# An antibody Fv against a Gustavvirus head-to-tail stopper

An arginine at the end of a helix, just short of the target's C terminus, sat between the two chains of the starting antibody. The target was the head-to-tail stopper of an unclassified Gustavvirus, possibly just one domain of it.

Target sequence: MNHRLGSLPTIGLNNTAPGLHEHGLAKLEIGYPCQCGETVRVSVIQPTDVWTDATAVSYHVSDLGRRAREAWGAHVRGEL

Starting Fv: VH: EVQLVESGGGLVQPGGSLRLSCAASGFTISSYTIHWVRQAPGKGLEWVGWIRVRDGATDYADSVKGRFTISADTSKNTAYLQMNSLRAEDTAVYYCARFERDTSYWGQGTLVTVSS VL: DIQMTQSPSSLSASVGDRVTITCRASQDISDYLAWYQQKPGKAPKLLIYSADSLASGVPSRFSGSGSGTDFTLTISSLQPEDFATYYCQQEYSRPLTFGQGTKVEIK

Predicted starting complex, target first:
């Protein structure tokens, strides 16, 4: 599956990166575009069947949100 | 111990130029971003700009853009603030700083006075 | 640019008092808010990061709260060494901006 799922900010689930489809893996990614032209991205890769489990999805979405907050602050400070 | 030490402040006439230095010790600036923040006498803090030393990217506040340039010399572990076309409103104590999420490191500041 | 507005501009309080300082952002900054303390002739010192997290070595009488646009710094029992000016600062977007400061004087 090669489709982007979201808008700005973007959130998407796909297996298009090298190695993912062959190993039964999929990546959940959140992207936060900045007015500076860069995008702050955070992602997690899990077996595809993890993404059909609502509890696992809820956990990973929450954890990505936390990681995105930290990454955004670092980006604004110039650390990323 | 992380330390930042500013130098180069002084008295300068309007329209003049001055270069400030920010000497770092206890860390290698090539891996970090150095910020400049100023404080006019009796006033609050104003962010001036930064340099991301690893790739030389810079950003500036609108009040100084086009007049101030931030640079770094990694062989001296030092960042610089070149100030041109100075105005009275540029009178301030100038700090250099390294910001992290849960801590910040500041120098002692150096006073720049722009006056006829 | 995101404007940060502090209230009050100054206050006087006695040792032992509970002191509250507020900071309002001109737009939603989530929890990207820091509080600094500055004493005369010194560089600012970080007290609170991420709106409510205490920086290392900062006494527990300092606390922060808020999210979005409205933020509060509280000193639960004012001490003589807390005489200083306090600044909020947003880290949500560039340029980084500070509040105008709140001067705390001890009666």
């Amino acid at each position: 599956m090669n489709h982007r799922l979201g808008s700005l900010p973007t959130i998407g689930l796909n297996n298009t990166a090298p190695g993912l489809h062959e190993h039964g893996l999929a990546k959940l990614e959140i992207g936060y575009p900045c007015q500076c032209g860069e995008t702050v991205r955070v992602s997690v890769i899990q077996p595809t069947d993890v993404w059909t489990d609502a509890t696992a999805v809820s956990y990973h979405v929450s954890d990505l949100g936390r990681r995105a907050r930290e990454a955004w602050g670092a980006h604004v400070r110039g650390e990323l | 111990e992380v330390q930042l030490v500013e130098s180069g402040g002084g008295l300068v006439q309007p329209g003049g130029s001055l270069r400030l230095s920010c000497a770092a010790s206890g860390f290698t600036i090539s891996s970090y971003t150095i910020h400049w923040v100023r404080q006019a006498p009796g006033k609050g803090l104003e962010w001036v700009g930064w340099i991301r030393v690893r790739d030389g990217a810079t950003d500036y506040a609108d009040s100084v853009k086009g007049r101030f340039t931030i640079s770094a010399d990694t062989s001296k572990n030092t960042a610089y603030l070149q100030m041109n076309s100075l105005r009275a409103e540029d009178t301030a104590v100038y700090y250099c700083a390294r910001f992290e999420r849960d801590t910040s490191y500041w120098g002692q500041g150096t006073l720049v006075t722009v006056s006829s | 640019d995101i404007q940060m507005t502090q209230s009050p501009s100054s206050l006087s309080a006695s040792v032992g008092d509970r002191v509250t300082i507020t900071c309002r952002a001109s737009q939603d900054i989530s929890d990207y808010l820091a509080w600094y303390q500055q004493k005369p002739g010194k560089a600012p010192k970080l007290l609170i990061y991420s709106a409510d997290s205490l920086a290392s070595g900062v006494p527990s009488r300092f606390s922060g709260s808020g999210s979005g646009t409205d933020f509060t710094l509280t000193i639960s029992s004012l001490q003589p060494e807390d005489f200083a000016t306090y600044y909020c600062q947003q880290e949500y977007s560039r340029p980084l901006t500070f509040g105008q400061g709140t001067k705390v004087e001890i009666k």

All structures and binding outcomes here were computed, not measured. Numbering runs sequentially along each chain rather than following an antibody scheme.

That arginine, target R77, lay against heavy-chain H35 and formed a salt bridge with light-chain E91. Each variant was built on the running best, initially the starting design.

## Heavy-chain R101W and light-chain Y92V

Heavy-chain R101 in CDR-H3 grazed target R77, and the backbone of light-chain Y92 in CDR-L3 hydrogen-bonded to target W72. Compared with the running best, R101W with Y92V was predicted to reduce affinity sharply. The complex could not be modelled reliably, leaving neither edit singled out.

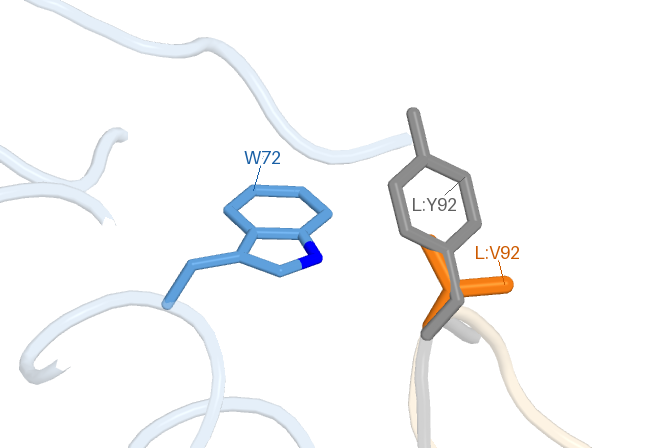
Light-chain Y92V laid onto the earlier pose beside target W72, with the old side chain gray, the new one orange and target residues blue. Only one of the repeated predictions is pictured each time, with dashes for its possible hydrogen bonds; the discussion ignores those that don't recur across predictions.

## Heavy-chain R101K and light-chain S30F

Heavy-chain R101 had only its faint contact with target R77, while light-chain S30 in CDR-L1 hydrogen-bonded to target R69. R101K with S30F was predicted to make a better binder and became the running best. The lysine formed a salt bridge with target E70, and the phenylalanine rested against target R4. The new charge pair plausibly helped, though the edits were not separated.

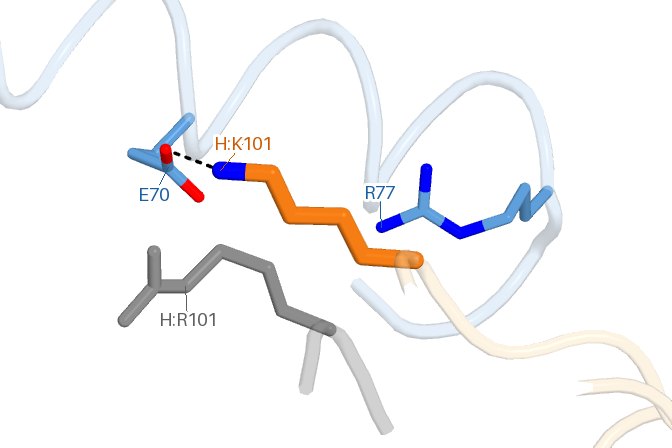
Heavy-chain R101K with target E70 and R77.

## Heavy-chain W50Y and light-chain Y32N

Heavy-chain W50 in CDR-H2 brushed target V76. Light-chain Y32 in CDR-L1 lay over target W72 and G73 and hydrogen-bonded to the R69 backbone. Predicted binding under W50Y and Y32N was severely impaired. The new tyrosine met target R77 and G78, but the asparagine scarcely reached the helix, suggesting that the lost ring at light-chain 32 mattered.

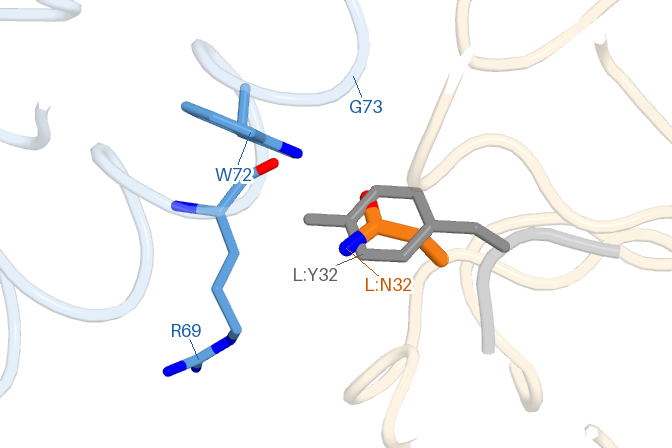
Light-chain Y32N with target R69, W72 and G73.

## Heavy-chain K101R and light-chain Y32F

Heavy-chain K101 paired with target E70, and light-chain Y32 held target R69, W72 and G73. Weaker binding was computed for K101R with Y32F. The phenylalanine still covered the helix and also touched target L5, but had no hydroxyl for the backbone hydrogen bond. The arginine lost the salt bridge. Either loss could explain the decline.

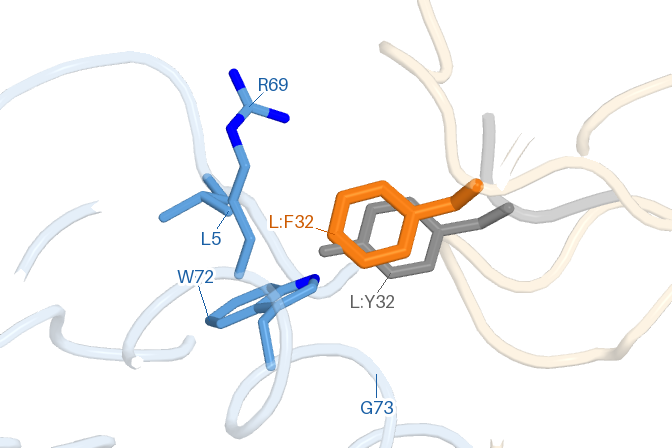
Light-chain Y32F with target L5, R69, W72 and G73.

## Heavy-chain F99Q and light-chain D31R

Heavy-chain F99 in CDR-H3 skimmed target R77 and E79, and light-chain D31 formed a salt bridge with target R69. Carrying F99Q and D31R, the Fv roughly matched the running best in predicted binding and did not replace it. The glutamine's contacts were similarly faint, and the arginine found no lasting partner. The salt bridge appeared dispensable, unless other changes offset its loss.

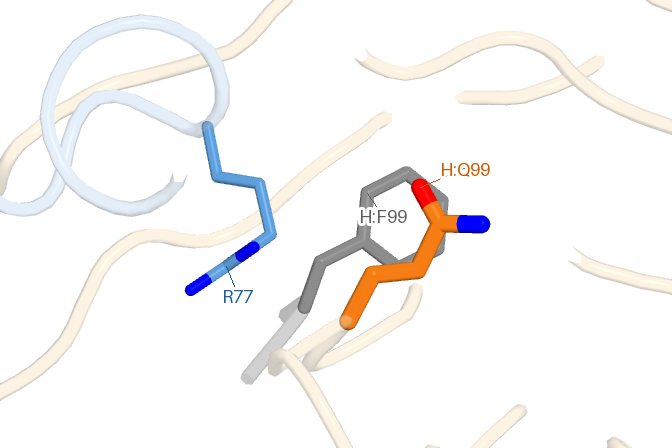
Heavy-chain F99Q with target R77.

## Light-chain R94L

Light-chain R94 in CDR-L3 hydrogen-bonded to the backbone of target H75 and V76. Relative to the running best, R94L was predicted to lower affinity greatly. No dependable binding arrangement emerged. Leucine's side chain cannot form hydrogen bonds, which this position probably needed.

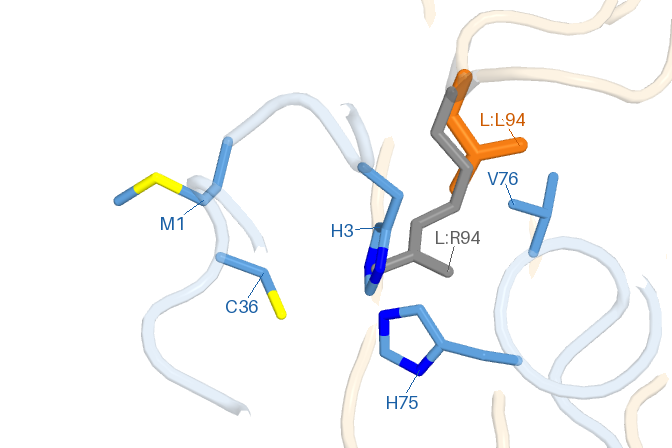
Light-chain R94L with target M1, H3, C36, H75 and V76.

## Heavy-chain K101I

Heavy-chain K101 lay against target E70 in a salt bridge. K101I gave what was predicted to be a far poorer binder, with an uncertain placement on the target. A short, branched hydrocarbon presumably offered the glutamate neither reach nor complementary charge.

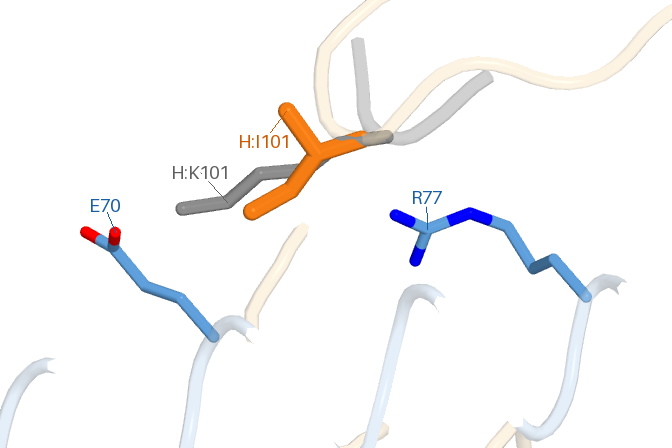
Heavy-chain K101I with target E70 and R77.

## Heavy-chain T33N and light-chain P95K

Heavy-chain T33 in CDR-H1 touched target G78 and hydrogen-bonded to its backbone, while light-chain P95 had no consistent target contact. Modelled binding under T33N and P95K was badly impaired, and the complex was left unresolved. Asparagine may have crowded the glycine, or losing proline may have reshaped CDR-L3.

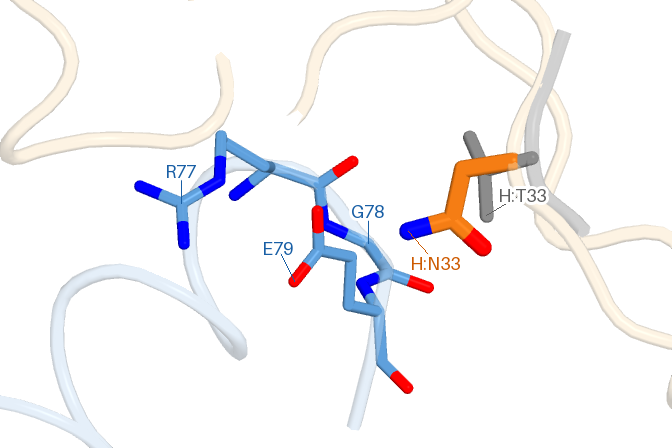
Heavy-chain T33N laid onto the earlier pose beside target R77, G78 and E79.

## Heavy-chain F99T and light-chain Y32H

Heavy-chain F99 lightly contacted target R77 and E79, and light-chain Y32 sat on the target helix at R69, W72 and G73. Much weaker binding was computed for F99T with Y32H. The threonine remained peripheral, while the histidine lost the hydrogen bond and only grazed the helix. Its smaller, more polar ring was the likelier cause.

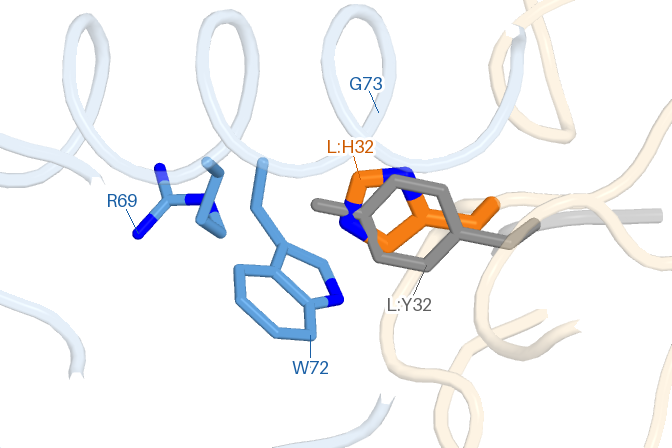
Light-chain Y32H with target R69, W72 and G73.

## Light-chain Y32N

Light-chain Y32 covered target W72 and G73 and bonded to the R69 backbone. With Y32N alone, the Fv fell far short of the running best in predicted binding. No trustworthy complex resulted. This edit could therefore account for the earlier loss alongside heavy-chain W50Y, probably because asparagine is too small to cover the helix.

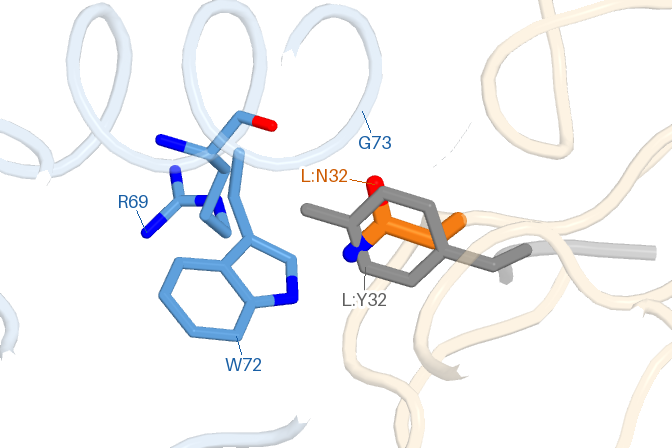
Light-chain Y32N, as a single edit, with target R69, W72 and G73.

## Heavy-chain K101S and light-chain R94K

Heavy-chain K101 paired with target E70, and light-chain R94 bonded to the backbone of target H75 and V76. K101S with R94K was predicted to cut affinity steeply against the running best. The serine only brushed target R77. The new lysine touched target V76 and hydrogen-bonded to H3, which apparently did not make up for the lost salt bridge and backbone bonds.

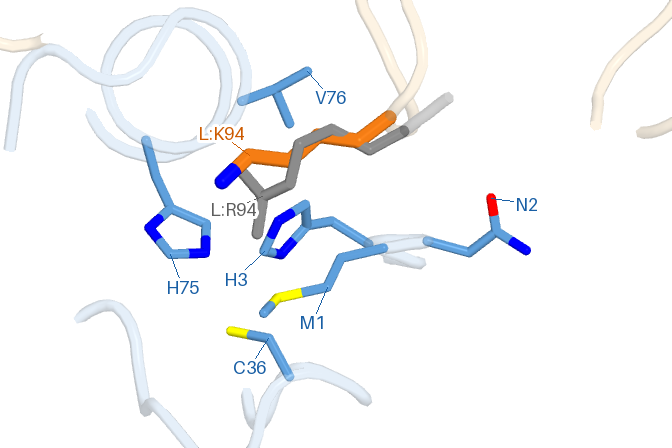
Light-chain R94K with target M1, N2, H3, C36, H75 and V76.

## Heavy-chain T33A

Heavy-chain T33 sat against target G78 and hydrogen-bonded to its backbone. T33A yielded a better predicted binder and became the running best. Alanine kept the contact without the hydrogen bond, and heavy-chain R52 now touched the glycine too. A smaller side chain may have let the target's tail settle closer.

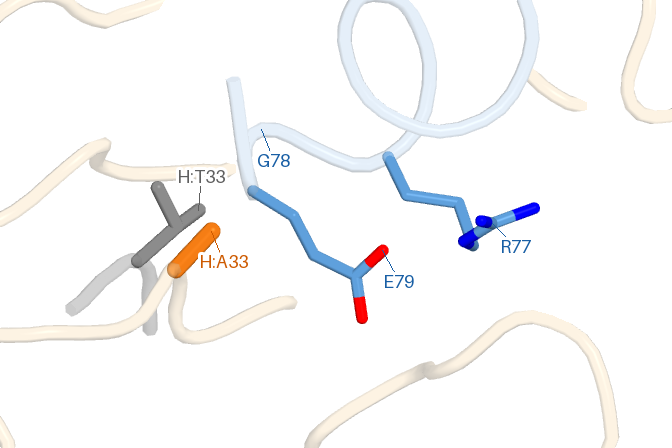
Heavy-chain T33A with target R77, G78 and E79.

## Light-chain Y32L

Light-chain Y32 now touched target L5 as well as W72 and G73, and still bonded to the R69 backbone. Predicted binding under Y32L was greatly impaired, with no credible docked structure. Hydrophobic bulk seemed insufficient without the flat ring and its hydroxyl.

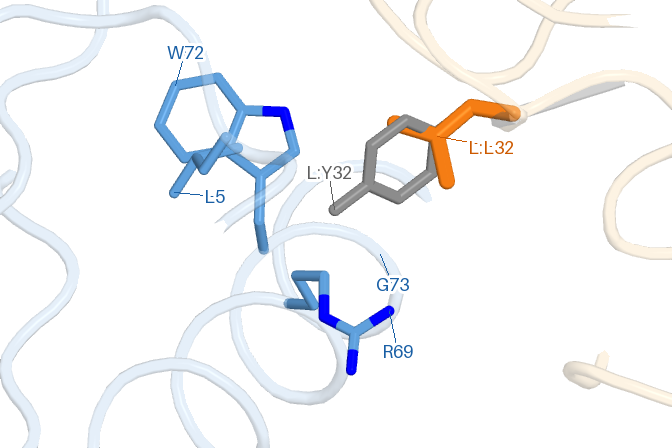
Light-chain Y32L laid onto the earlier pose beside target L5, R69, W72 and G73.

## Heavy-chain K101Q

Heavy-chain K101 still formed its salt bridge with target E70. Weaker binding was computed for K101Q. Glutamine made only glancing contact with target E70 and R77, suggesting that a long polar side chain could not replace lysine's well-placed charge.

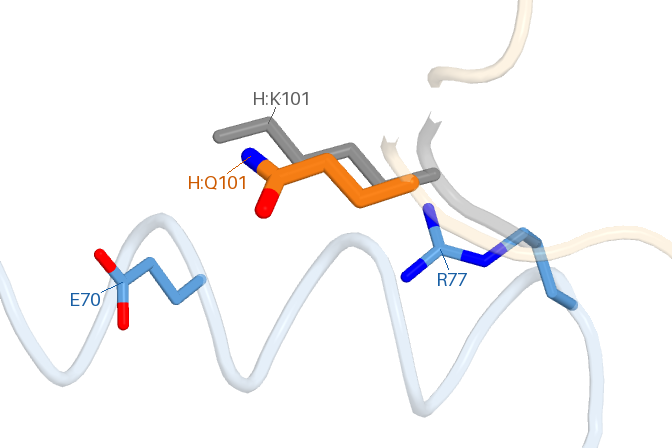
Heavy-chain K101Q with target E70 and R77.

## Heavy-chain F99R and light-chain R94T

Heavy-chain F99 rested against target R77, and light-chain R94 bonded to the backbone of target H75 and V76. Carrying F99R and R94T, the Fv far outperformed the running best in predicted binding and replaced it.

The new arginine only skimmed target R77 and E79. The threonine engaged the target's N terminus, lying against H3 and hydrogen-bonding to its backbone, while its own backbone bonded to H3 and R4. Heavy-chain W50 gained contacts with target H3 and V76. A small polar residue may have made room for the N terminus and secured it in a way leucine and lysine could not, though neither edit was tried alone.

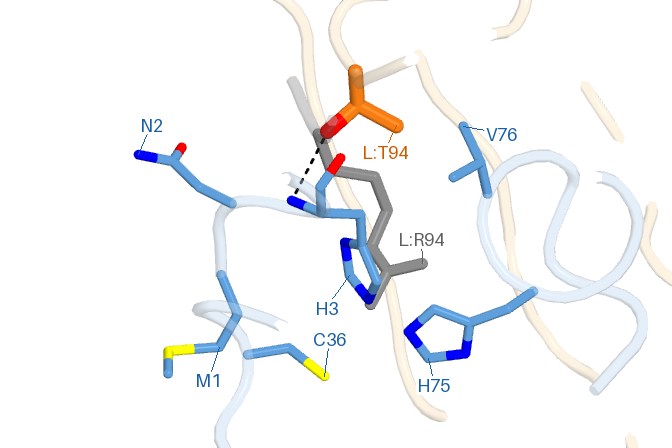
Light-chain R94T with target M1, N2, H3, C36, H75 and V76.

## The overall best design

The best design carried heavy-chain T33A, F99R and R101K with light-chain S30F and R94T. It was predicted to bind far better than the start, with a confidently modelled interface.

Final Fv: VH: EVQLVESGGGLVQPGGSLRLSCAASGFTISSYAIHWVRQAPGKGLEWVGWIRVRDGATDYADSVKGRFTISADTSKNTAYLQMNSLRAEDTAVYYCARREKDTSYWGQGTLVTVSS VL: DIQMTQSPSSLSASVGDRVTITCRASQDIFDYLAWYQQKPGKAPKLLIYSADSLASGVPSRFSGSGSGTDFTLTISSLQPEDFATYYCQQEYSTPLTFGQGTKVEIK

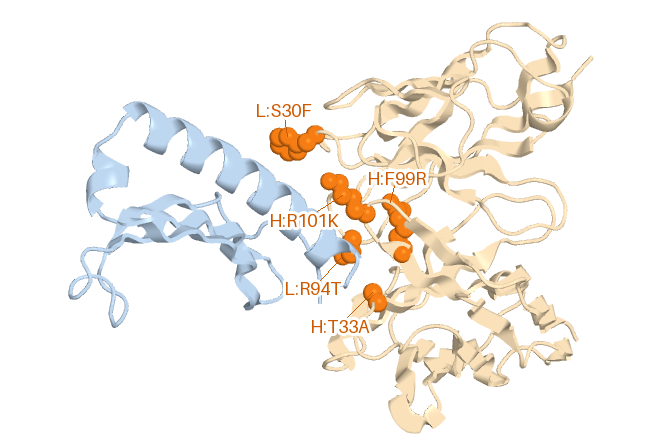
The whole final complex, with the target pale blue, the binder pale orange and side chains that differ from the start as orange spheres.

## What this target wants from a binder

Along the target helix, the predictions favored tyrosine at light-chain 32, covering W72 and G73 and bonding to the R69 backbone. They favored lysine at heavy-chain 101 beside target E70, although the final model showed contact there without the salt bridge.

At the target's tail, they favored a small alanine at heavy-chain 33 against G78. Heavy-chain H35 and light-chain E91 held target R77, and heavy-chain R52 bound target E38 and L80, but none of the three was varied. At the target's N terminus, the favored design placed threonine at light-chain 94 and tryptophan at heavy-chain 50 against H3, with the threonine arriving together with heavy-chain R99.

The predictions argued against smaller or non-aromatic residues at light-chain 32, uncharged residues at heavy-chain 101 and leucine at light-chain 94.